Mutational analysis of a minibinder against a HEAT repeat domain-containing protein

The target is a HEAT repeat domain-containing protein from Eubacteriales.

Target sequence: MSDVMLKAEKLVEKKKWEKLKNKFLYGSDETRLALAAACGASDTDEACNILISLLHDENAQVQLTAVKSLGKIGDDHATAQLQWLLSQTSEDKKELIAAIHDAIKHVKNKQ

Starting minibinder sequence: MDEVKEKLLKDEKLREAYEVFMKRGAKGFRDVIINFNGDYKEEIEKLSKKIKELEELKKNTKNEEEREAIKSAISSLKFIKMLYEDAMKAKQ

Co-folded model of the target and the binder:
């Protein structure tokens, strides 16, 4: 477990959302990846909102991780965002497409 | 969904901001706006007014598909507003 990942997990648990934005959301690929993963362990509106902002990340692994985490903690609003992302995703991105389908299924099964 | 969002975002600057966010994510959008030569407070005020309008429209909309589109637009605008607020703080 990297130091970055451990810091992200602790800040999410403590609900330090401003620090998470300033140091992780607007940071490197590594910090954004850690943020995407850590938010998947938090059942809060703030974590969902951060994950939605990461769905369109330029980095494919950040994007994929945000999709997976949103599937864990999302609600009906998350389903709409995932469906829109799916409509914008090129057919050759098979791993992302599969992850989006899985995330939507997981969100709907929680309902 | 895209068509509904387009109708809801008729203001050209808000629509352009929305498109950048949807193509580049939060960090990419921040990289674009951190040095733009414009009035952050004016953009934040526009976003606040549009969010209020959409929240009221949501209350009065019974169609589930339309409500979901409105919810999605509100969420996106709130993130764009946050990005402008954060950029404004960083320049102070």
């Amino acid at each position: 477990m990297s130091d970055v990942m451990l810091k992200a997990e602790k800040l999410v648990e403590k609900k330090k959302w401003e620090k998470l934005k300033n140091k992780f959301l607007y940071g490197s690929d590594e910090t954004r990846l850690a943020l995407a993963a850590a938010c998947g362990a938090s059942d809060t509106d703030e974590a969902c909102n951060i994950l939605i902002s990461l769905l369109h990340d330029e980095n494919a692994q950040v994007q994929l991780t945000a999709v997976k985490s949103l599937g864990k903690i999302g609600d009906d609003h998350a389903t709409a965002q995932l469906q829109w992302l799916l409509s914008q995703t090129s057919e050759d991105k098979k791993e992302l497409i599969a992850a989006i389908h899985d995330a939507i299924k997981h969100v709907k099964n929680k309902q | 969904m895209d068509e509904v969002k387009e109708k809801l975002l008729k203001d050209e600057k808000l629509r352009e901001a929305y498109e950048v966010f949807m193509k580049r994510g939060a960090k990419g959008f921040r990289d674009v706006i951190i040095n733009f030569n414009g009035d952050y407070k004016e953009e934040i005020e526009k976003l606040s007014k549009k969010i209020k309008e959409l929240e009221e429209l949501k209350k009065n909309t019974k169609n589930e598909e339309e409500r979901e589109a409105i919810k999605s637009a509100i969420s996106s605008l709130k993130f764009i507003k946050m990005l402008y607020e954060d950029a404004m703080k960083a320049k102070q």

All complexes described here are computed models, and the binding outcomes drawn from them are predictions rather than measurements.

The first mutant carries S76T in helix 4 of the binder, where Ser76 only grazes target Gln81. Its predicted effect on binding is a probable improvement, and it becomes the parent sequence. Thr76 makes equally light contact, while binder Asp2 stops resting on target Trp84, so the contacts do not explain the gain.

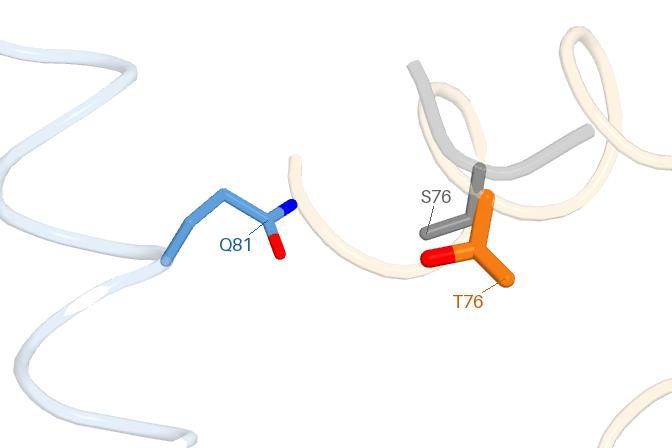
S76T beside target Gln81, with the old side chain in gray, the new one in orange and the target in blue. The close-ups each come from a single predicted structure, whose polar contacts are dashed; some don't hold up in repeat predictions, and the text doesn't count them.

M22F and A26G together replace Met22 of helix 1, which lies against target His56 and Trp84, and Ala26 of helix 2, which touches target Leu25. What the pair produces is far weaker predicted binding, and the model cannot place the binder reliably. A rigid ring may fit poorly where methionine bends, or glycine may loosen helix 2, but the effects cannot be separated.

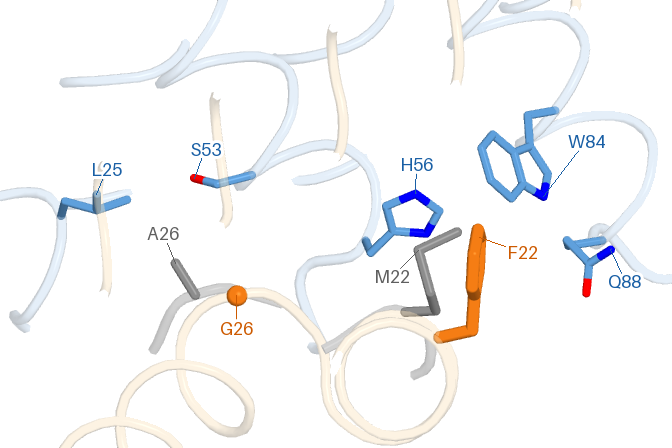
M22F and A26G with target Leu25, Ser53, His56, Trp84 and Gln88.

R30H changes the helix 2 arginine that rests on target Tyr26. In predicted binding, the mutant underperforms the parent sequence. His30 still touches Tyr26, though a shorter, mostly neutral side chain may suit that ring less well than a long, cationic one.

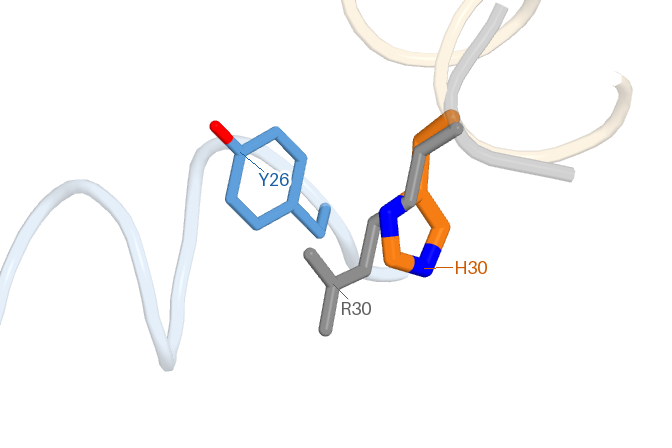
R30H with target Tyr26.

F21L and K71S alter Phe21 of helix 1, which contacts target Ser53, and Lys71 of helix 4, which brushes target His77. Together they are predicted to disfavor binding. No dependable bound arrangement emerges, and although loss of the aromatic ring is a plausible cause, neither mutation can be blamed alone.

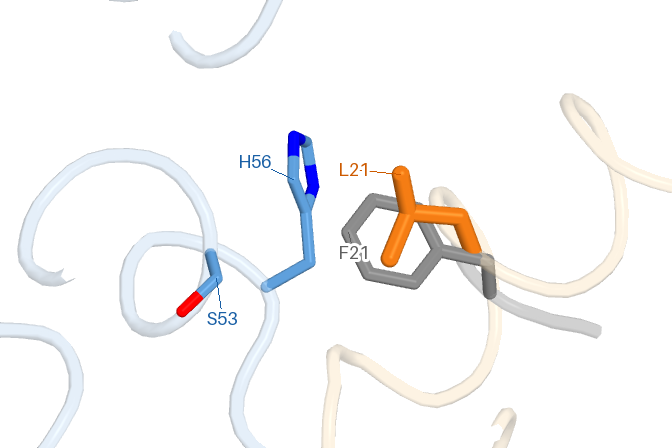
F21L with target Ser53 and His56.

R24K and D86E both conserve charge. Arg24 of helix 1 forms a salt bridge with target Glu58, while Asp86 of helix 4 pairs with target Lys21 and both hydrogen bonds to and lies against target Tyr26. The mutant's predicted affinity probably sinks below that of the parent sequence. Lys24 loses the salt bridge, and Glu86 keeps its polar interactions but leans on Lys21 instead of Tyr26. Either change could be responsible.

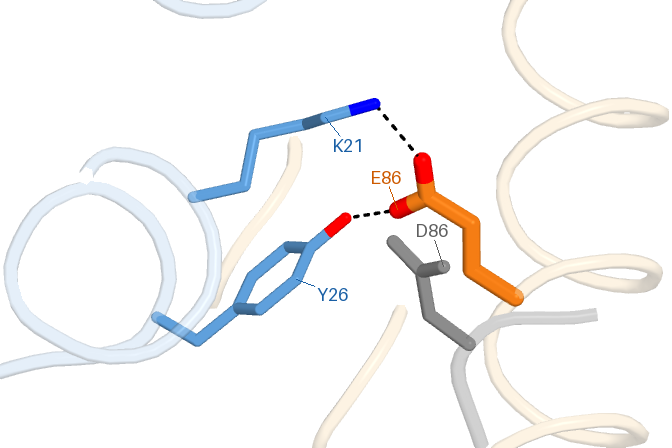
D86E with target Lys21 and Tyr26.

F21W enlarges the binder ring that sits on target Ser53. In silico, the mutation should lower affinity. Trp21 contacts target Ile52 and His56 instead, and binder Asp86 replaces binder Met82 in packing against target Lys21. This suggests that the present interface must shift to admit the indole.

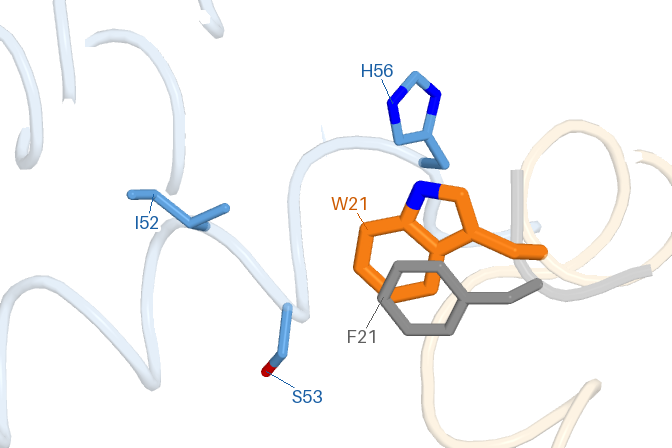
F21W with target Ile52, Ser53 and His56.

G25Y places a large side chain in the loop between binder helices 1 and 2, where Gly25 forms a main-chain hydrogen bond with target His56. The prediction is a probable, and large, impairment of binding. The binder finds no well-defined position, perhaps because so close an approach of backbones leaves no room for tyrosine.

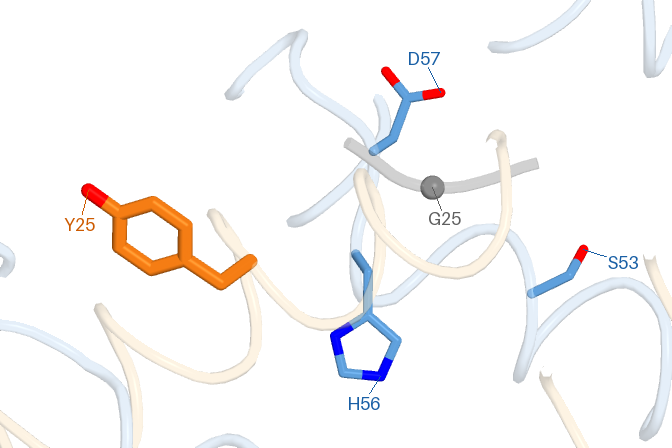
G25Y, laid onto the earlier design's pose, with target Ser53, His56 and Asp57.

S72T adds a methyl group to the helix 4 serine that hydrogen bonds to target Gln81. What it produces in the model is essentially unaltered binding, and it is not kept. Thr72 only skims target Ala80 and Gln81, which suggests that the serine's hydrogen bond contributes little.

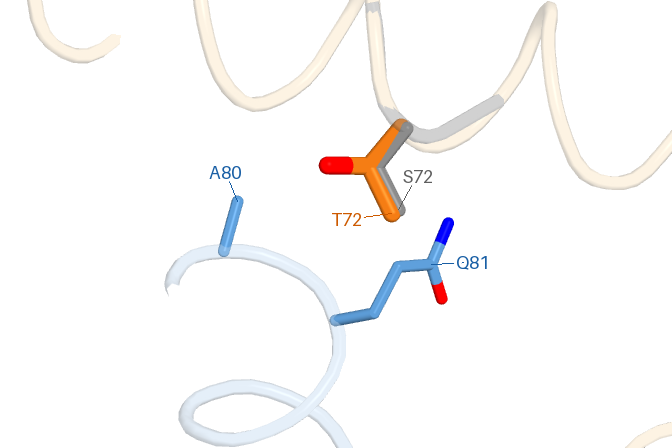
S72T with target Ala80 and Gln81.

R24K is next made alone, at the binder arginine paired with target Glu58. Its predicted binding parallels that of the parent sequence, which retains Arg24. Here Lys24 preserves both the packing and the salt bridge, so either cation seems adequate. The earlier double mutant therefore probably suffers from D86E or from the combination.

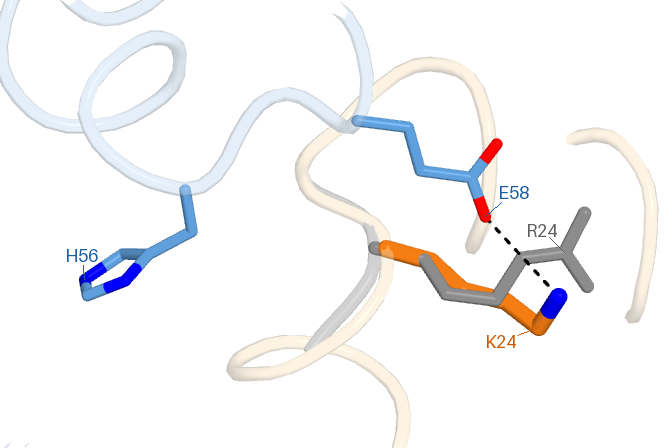
R24K with target His56 and Glu58.

K71E reverses the charge of the binder lysine lying at the margin of target His77. It has a neutral influence on computed binding and is not carried forward. Glu71 is just as loosely engaged, which may be why charge matters little here in this parent sequence.

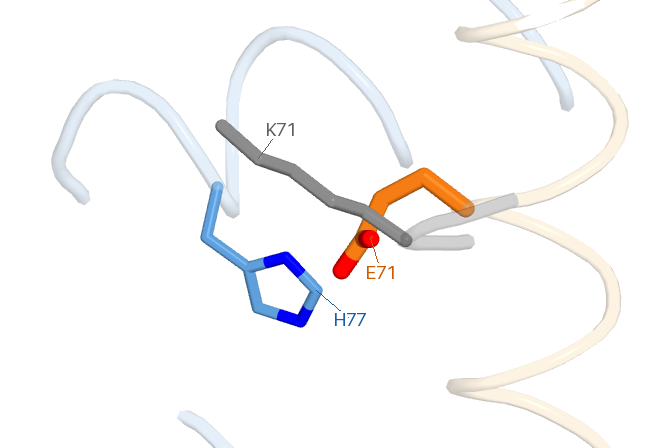
K71E with target His77.

F79V shrinks the helix 4 residue that presses on target Asn49 and Ser53. The mutant's predicted affinity probably rises far above that of the parent sequence, which it replaces. Val79 sits against target Ile52 and Ser53, and binder Ala26, Ser72 and Asp86 gain packing with target Ser53, Ala80 and Lys21, respectively. These dispersed gains suggest that phenylalanine props the surfaces apart, whereas a compact hydrophobic residue lets them close.

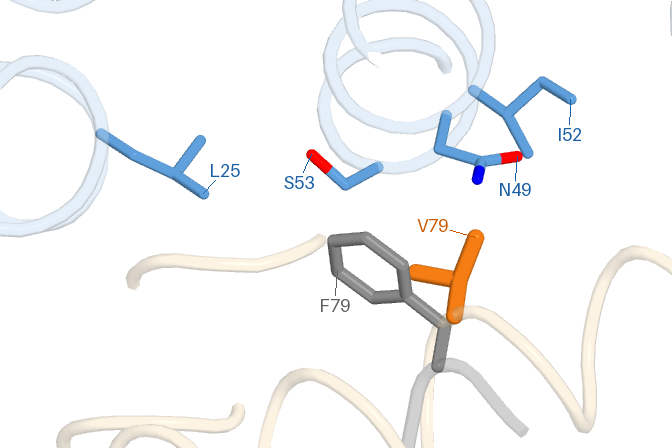
F79V with target Leu25, Asn49, Ile52 and Ser53.

G25Q introduces a flexible polar side chain at the binder glycine bonded to the backbone of target His56. In silico, it should lower affinity sharply. Gln25 makes no lasting contact, and its neighbors suffer too: Arg24 parts from target Glu58, and Ala26 loses a main-chain hydrogen bond with target Ser53. Taken with G25Y, this implies that the loop needs the small size or backbone freedom of glycine.

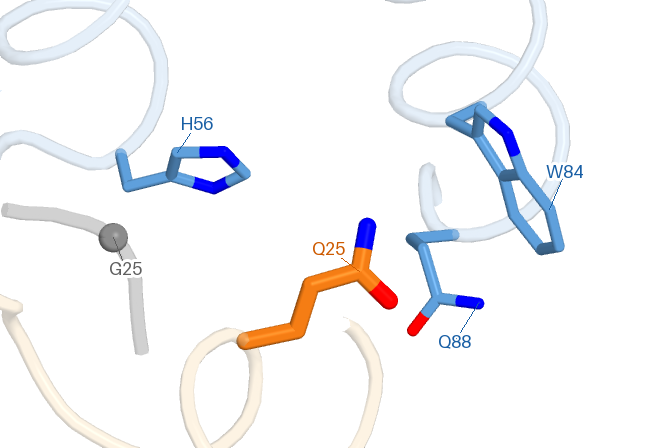
G25Q, with the old binder laid onto the new pose, and target His56, Trp84 and Gln88.

T76L removes the hydroxyl of binder Thr76, a residue that now hydrogen bonds to target Gln81. The computed effect on binding is a probable impairment. Leu76 reaches target Trp84 but gives up the hydrogen bond, and the hydrophobic contact apparently fails to compensate.

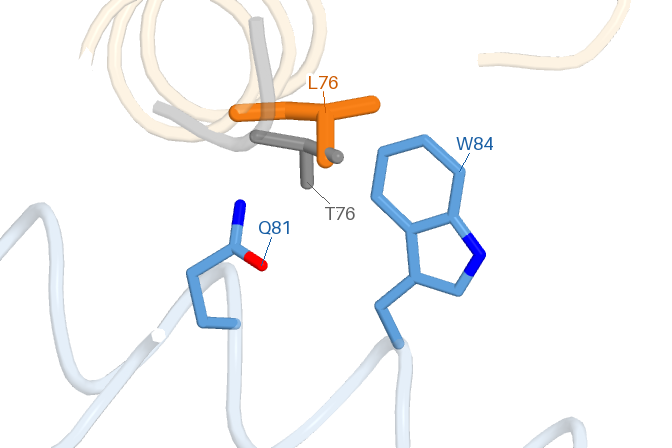
T76L with target Gln81 and Trp84.

S75N lengthens the adjacent helix 4 serine, which lies against target Gln81. What it produces is weaker predicted binding. Asn75 turns to target His77, touching it and forming a hydrogen bond. A small residue that stays against Gln81 may be worth more than this new polar contact.

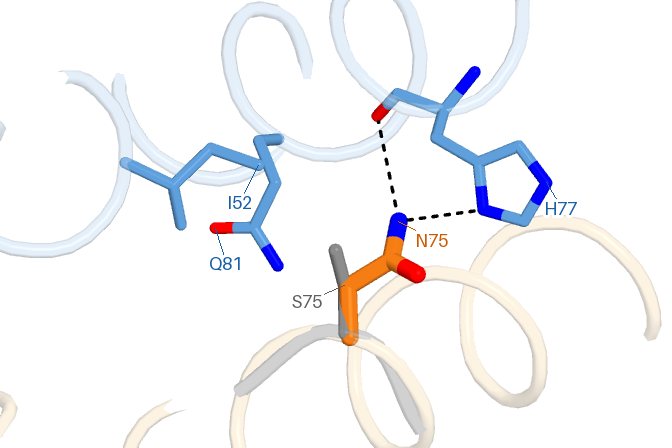
S75N with target Ile52, His77 and Gln81.

F21W is now made in the Val79 background, where binder Phe21 touches target Ser53 and His56. In predicted binding, the mutant outperforms the parent sequence and takes its place. Trp21 keeps both contacts, adds target Ile52 and hydrogen bonds to the Ser53 backbone. Binder Tyr18 and Ile74 also engage target Trp84 and His77, respectively, although binder Met22 leaves Trp84 and binder Ala26 leaves Ser53. Since the same mutation is unfavorable alongside Phe79, the smaller valine, which faces the same patch, probably makes room for the indole.

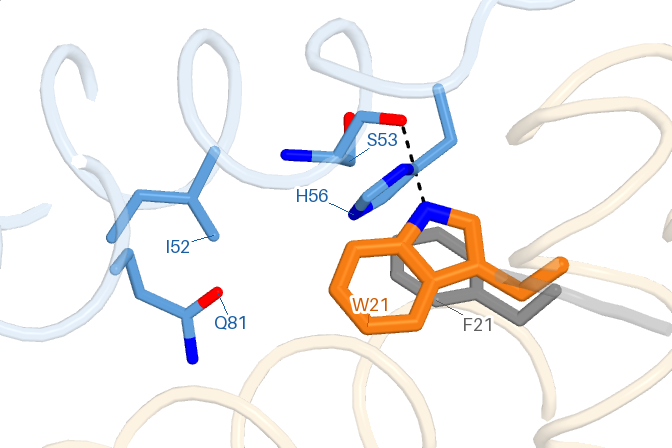
F21W with target Ile52, Ser53, His56 and Gln81.

E68L replaces a helix 4 glutamate in glancing contact with target Asp76, Ala80 and Gln83. Its influence on modeled binding is neutral, and Glu68 stays. Leu68 settles on Ala80 while binder Ile74 loses target His77, so small gains and losses may cancel.

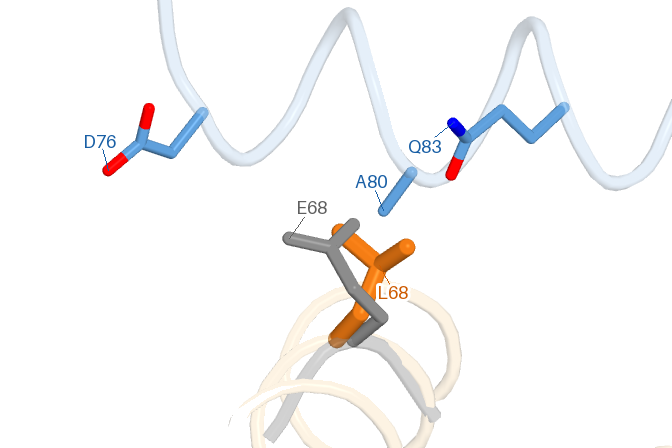
E68L with target Asp76, Ala80 and Gln83.

M22Y and M82E replace the binder methionines that rest on target His56 and Lys21, respectively. The mutant's predicted affinity probably sinks far below that of the parent sequence. Tyr22 still meets His56 and Glu82 forms a salt bridge with Lys21, so these contacts do not explain the drop. A carboxylate may be costly to bury, and both mutants with an aromatic residue at position 22 fare badly, but neither cause is isolated.

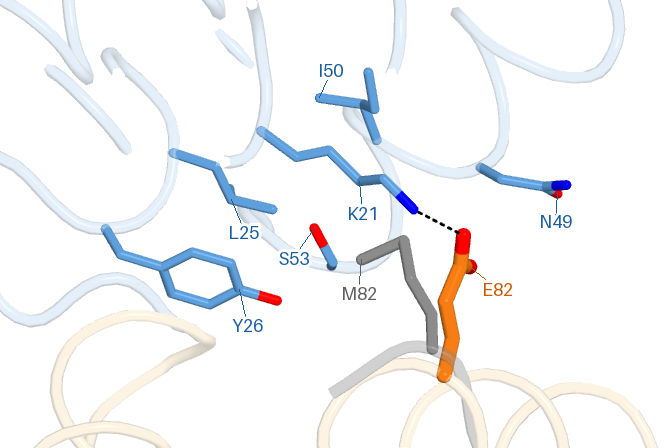
M82E with target Lys21, Leu25, Tyr26, Asn49, Ile50 and Ser53.

L9I and S72V alter a binder loop leucine with no persistent target contact and the serine that now touches target Ala80 and shares a backbone hydrogen bond with target Gln81. In silico, the pair should raise affinity, and both mutations enter the parent sequence. Ile9 remains unengaged, whereas Val72 keeps the serine's contacts and adds target Trp84. Binder Met22 returns to Trp84 as binder Tyr18 releases it, and binder Arg24 and Ala26 gain main-chain bonds to target His56 and Ser53. Hydrophobic packing by valine is a plausible explanation, though Ile9 may contribute through the fold.

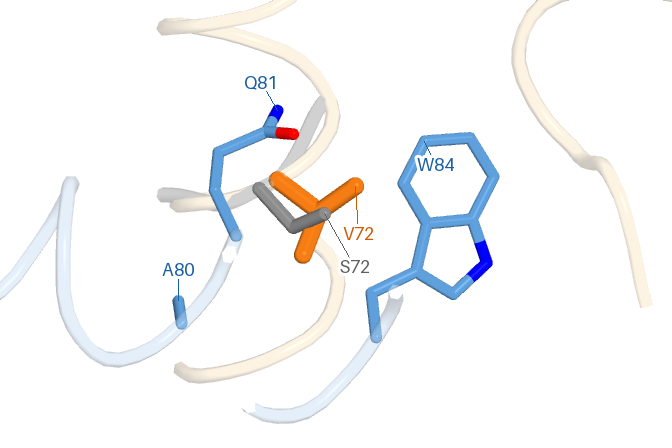
S72V with target Ala80, Gln81 and Trp84.

V79N puts an amide where binder Val79 meets target Asn49, Ile52 and Ser53. The predicted effect on binding is a probable, severe impairment. Asn79 hydrogen bonds to Asn49 but leaves Ile52, binder Trp21 loses its hold on Ser53, and binder Arg24 loses its main-chain bond to target His56. The site thus seems to need nonpolar character as well as small size.

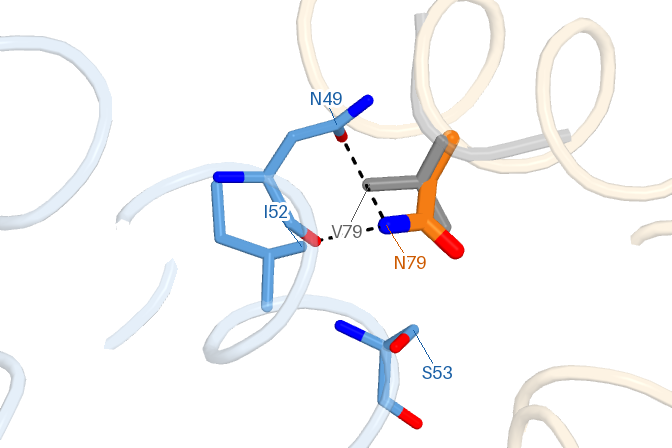
V79N with target Asn49, Ile52 and Ser53.

The best design overall carries L9I, F21W, S72V, S76T and F79V. It is predicted to bind far better than the starting design, and its interface is modeled with confidence.

Final sequence: MDEVKEKLIKDEKLREAYEVWMKRGAKGFRDVIINFNGDYKEEIEKLSKKIKELEELKKNTKNEEEREAIKVAISTLKVIKMLYEDAMKAKQ

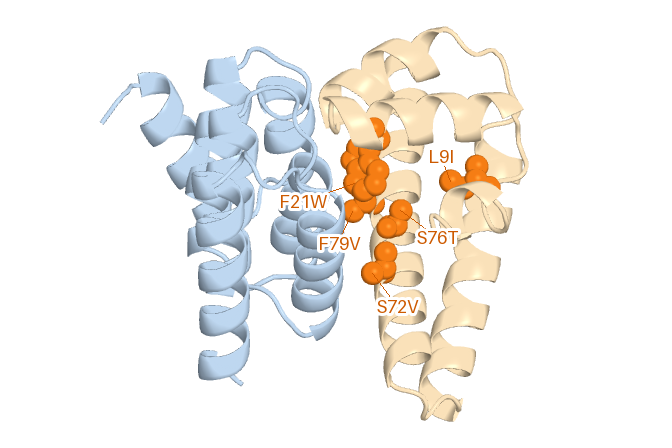
The final complex, with the target in pale blue, the binder in pale orange and the side chains that differ from the start as orange spheres.

Against this target, the predictions favor a close fit around its Ile52, Ser53 and His56. The binder achieves this with a compact hydrophobic residue at position 79, tryptophan at 21 only once 79 is small, and glycine at 25 where the backbones meet. Along helix 4, they favor small hydroxyl residues at 75 and 76 facing target Gln81, and possibly valine at 72 against target Ala80 and Trp84. Around this core, the favored binder keeps a cation at 24 for target Glu58, Arg30 for target Tyr26, and Asp86 for target Lys21 and Tyr26, with the methionines at 22 and 82 supported only by double mutants. The predictions argue against replacing Gly25, placing a bulky or polar residue at 79, or lengthening the side chains at 75 and 76, even where the change offers a new hydrogen bond or hydrophobic contact.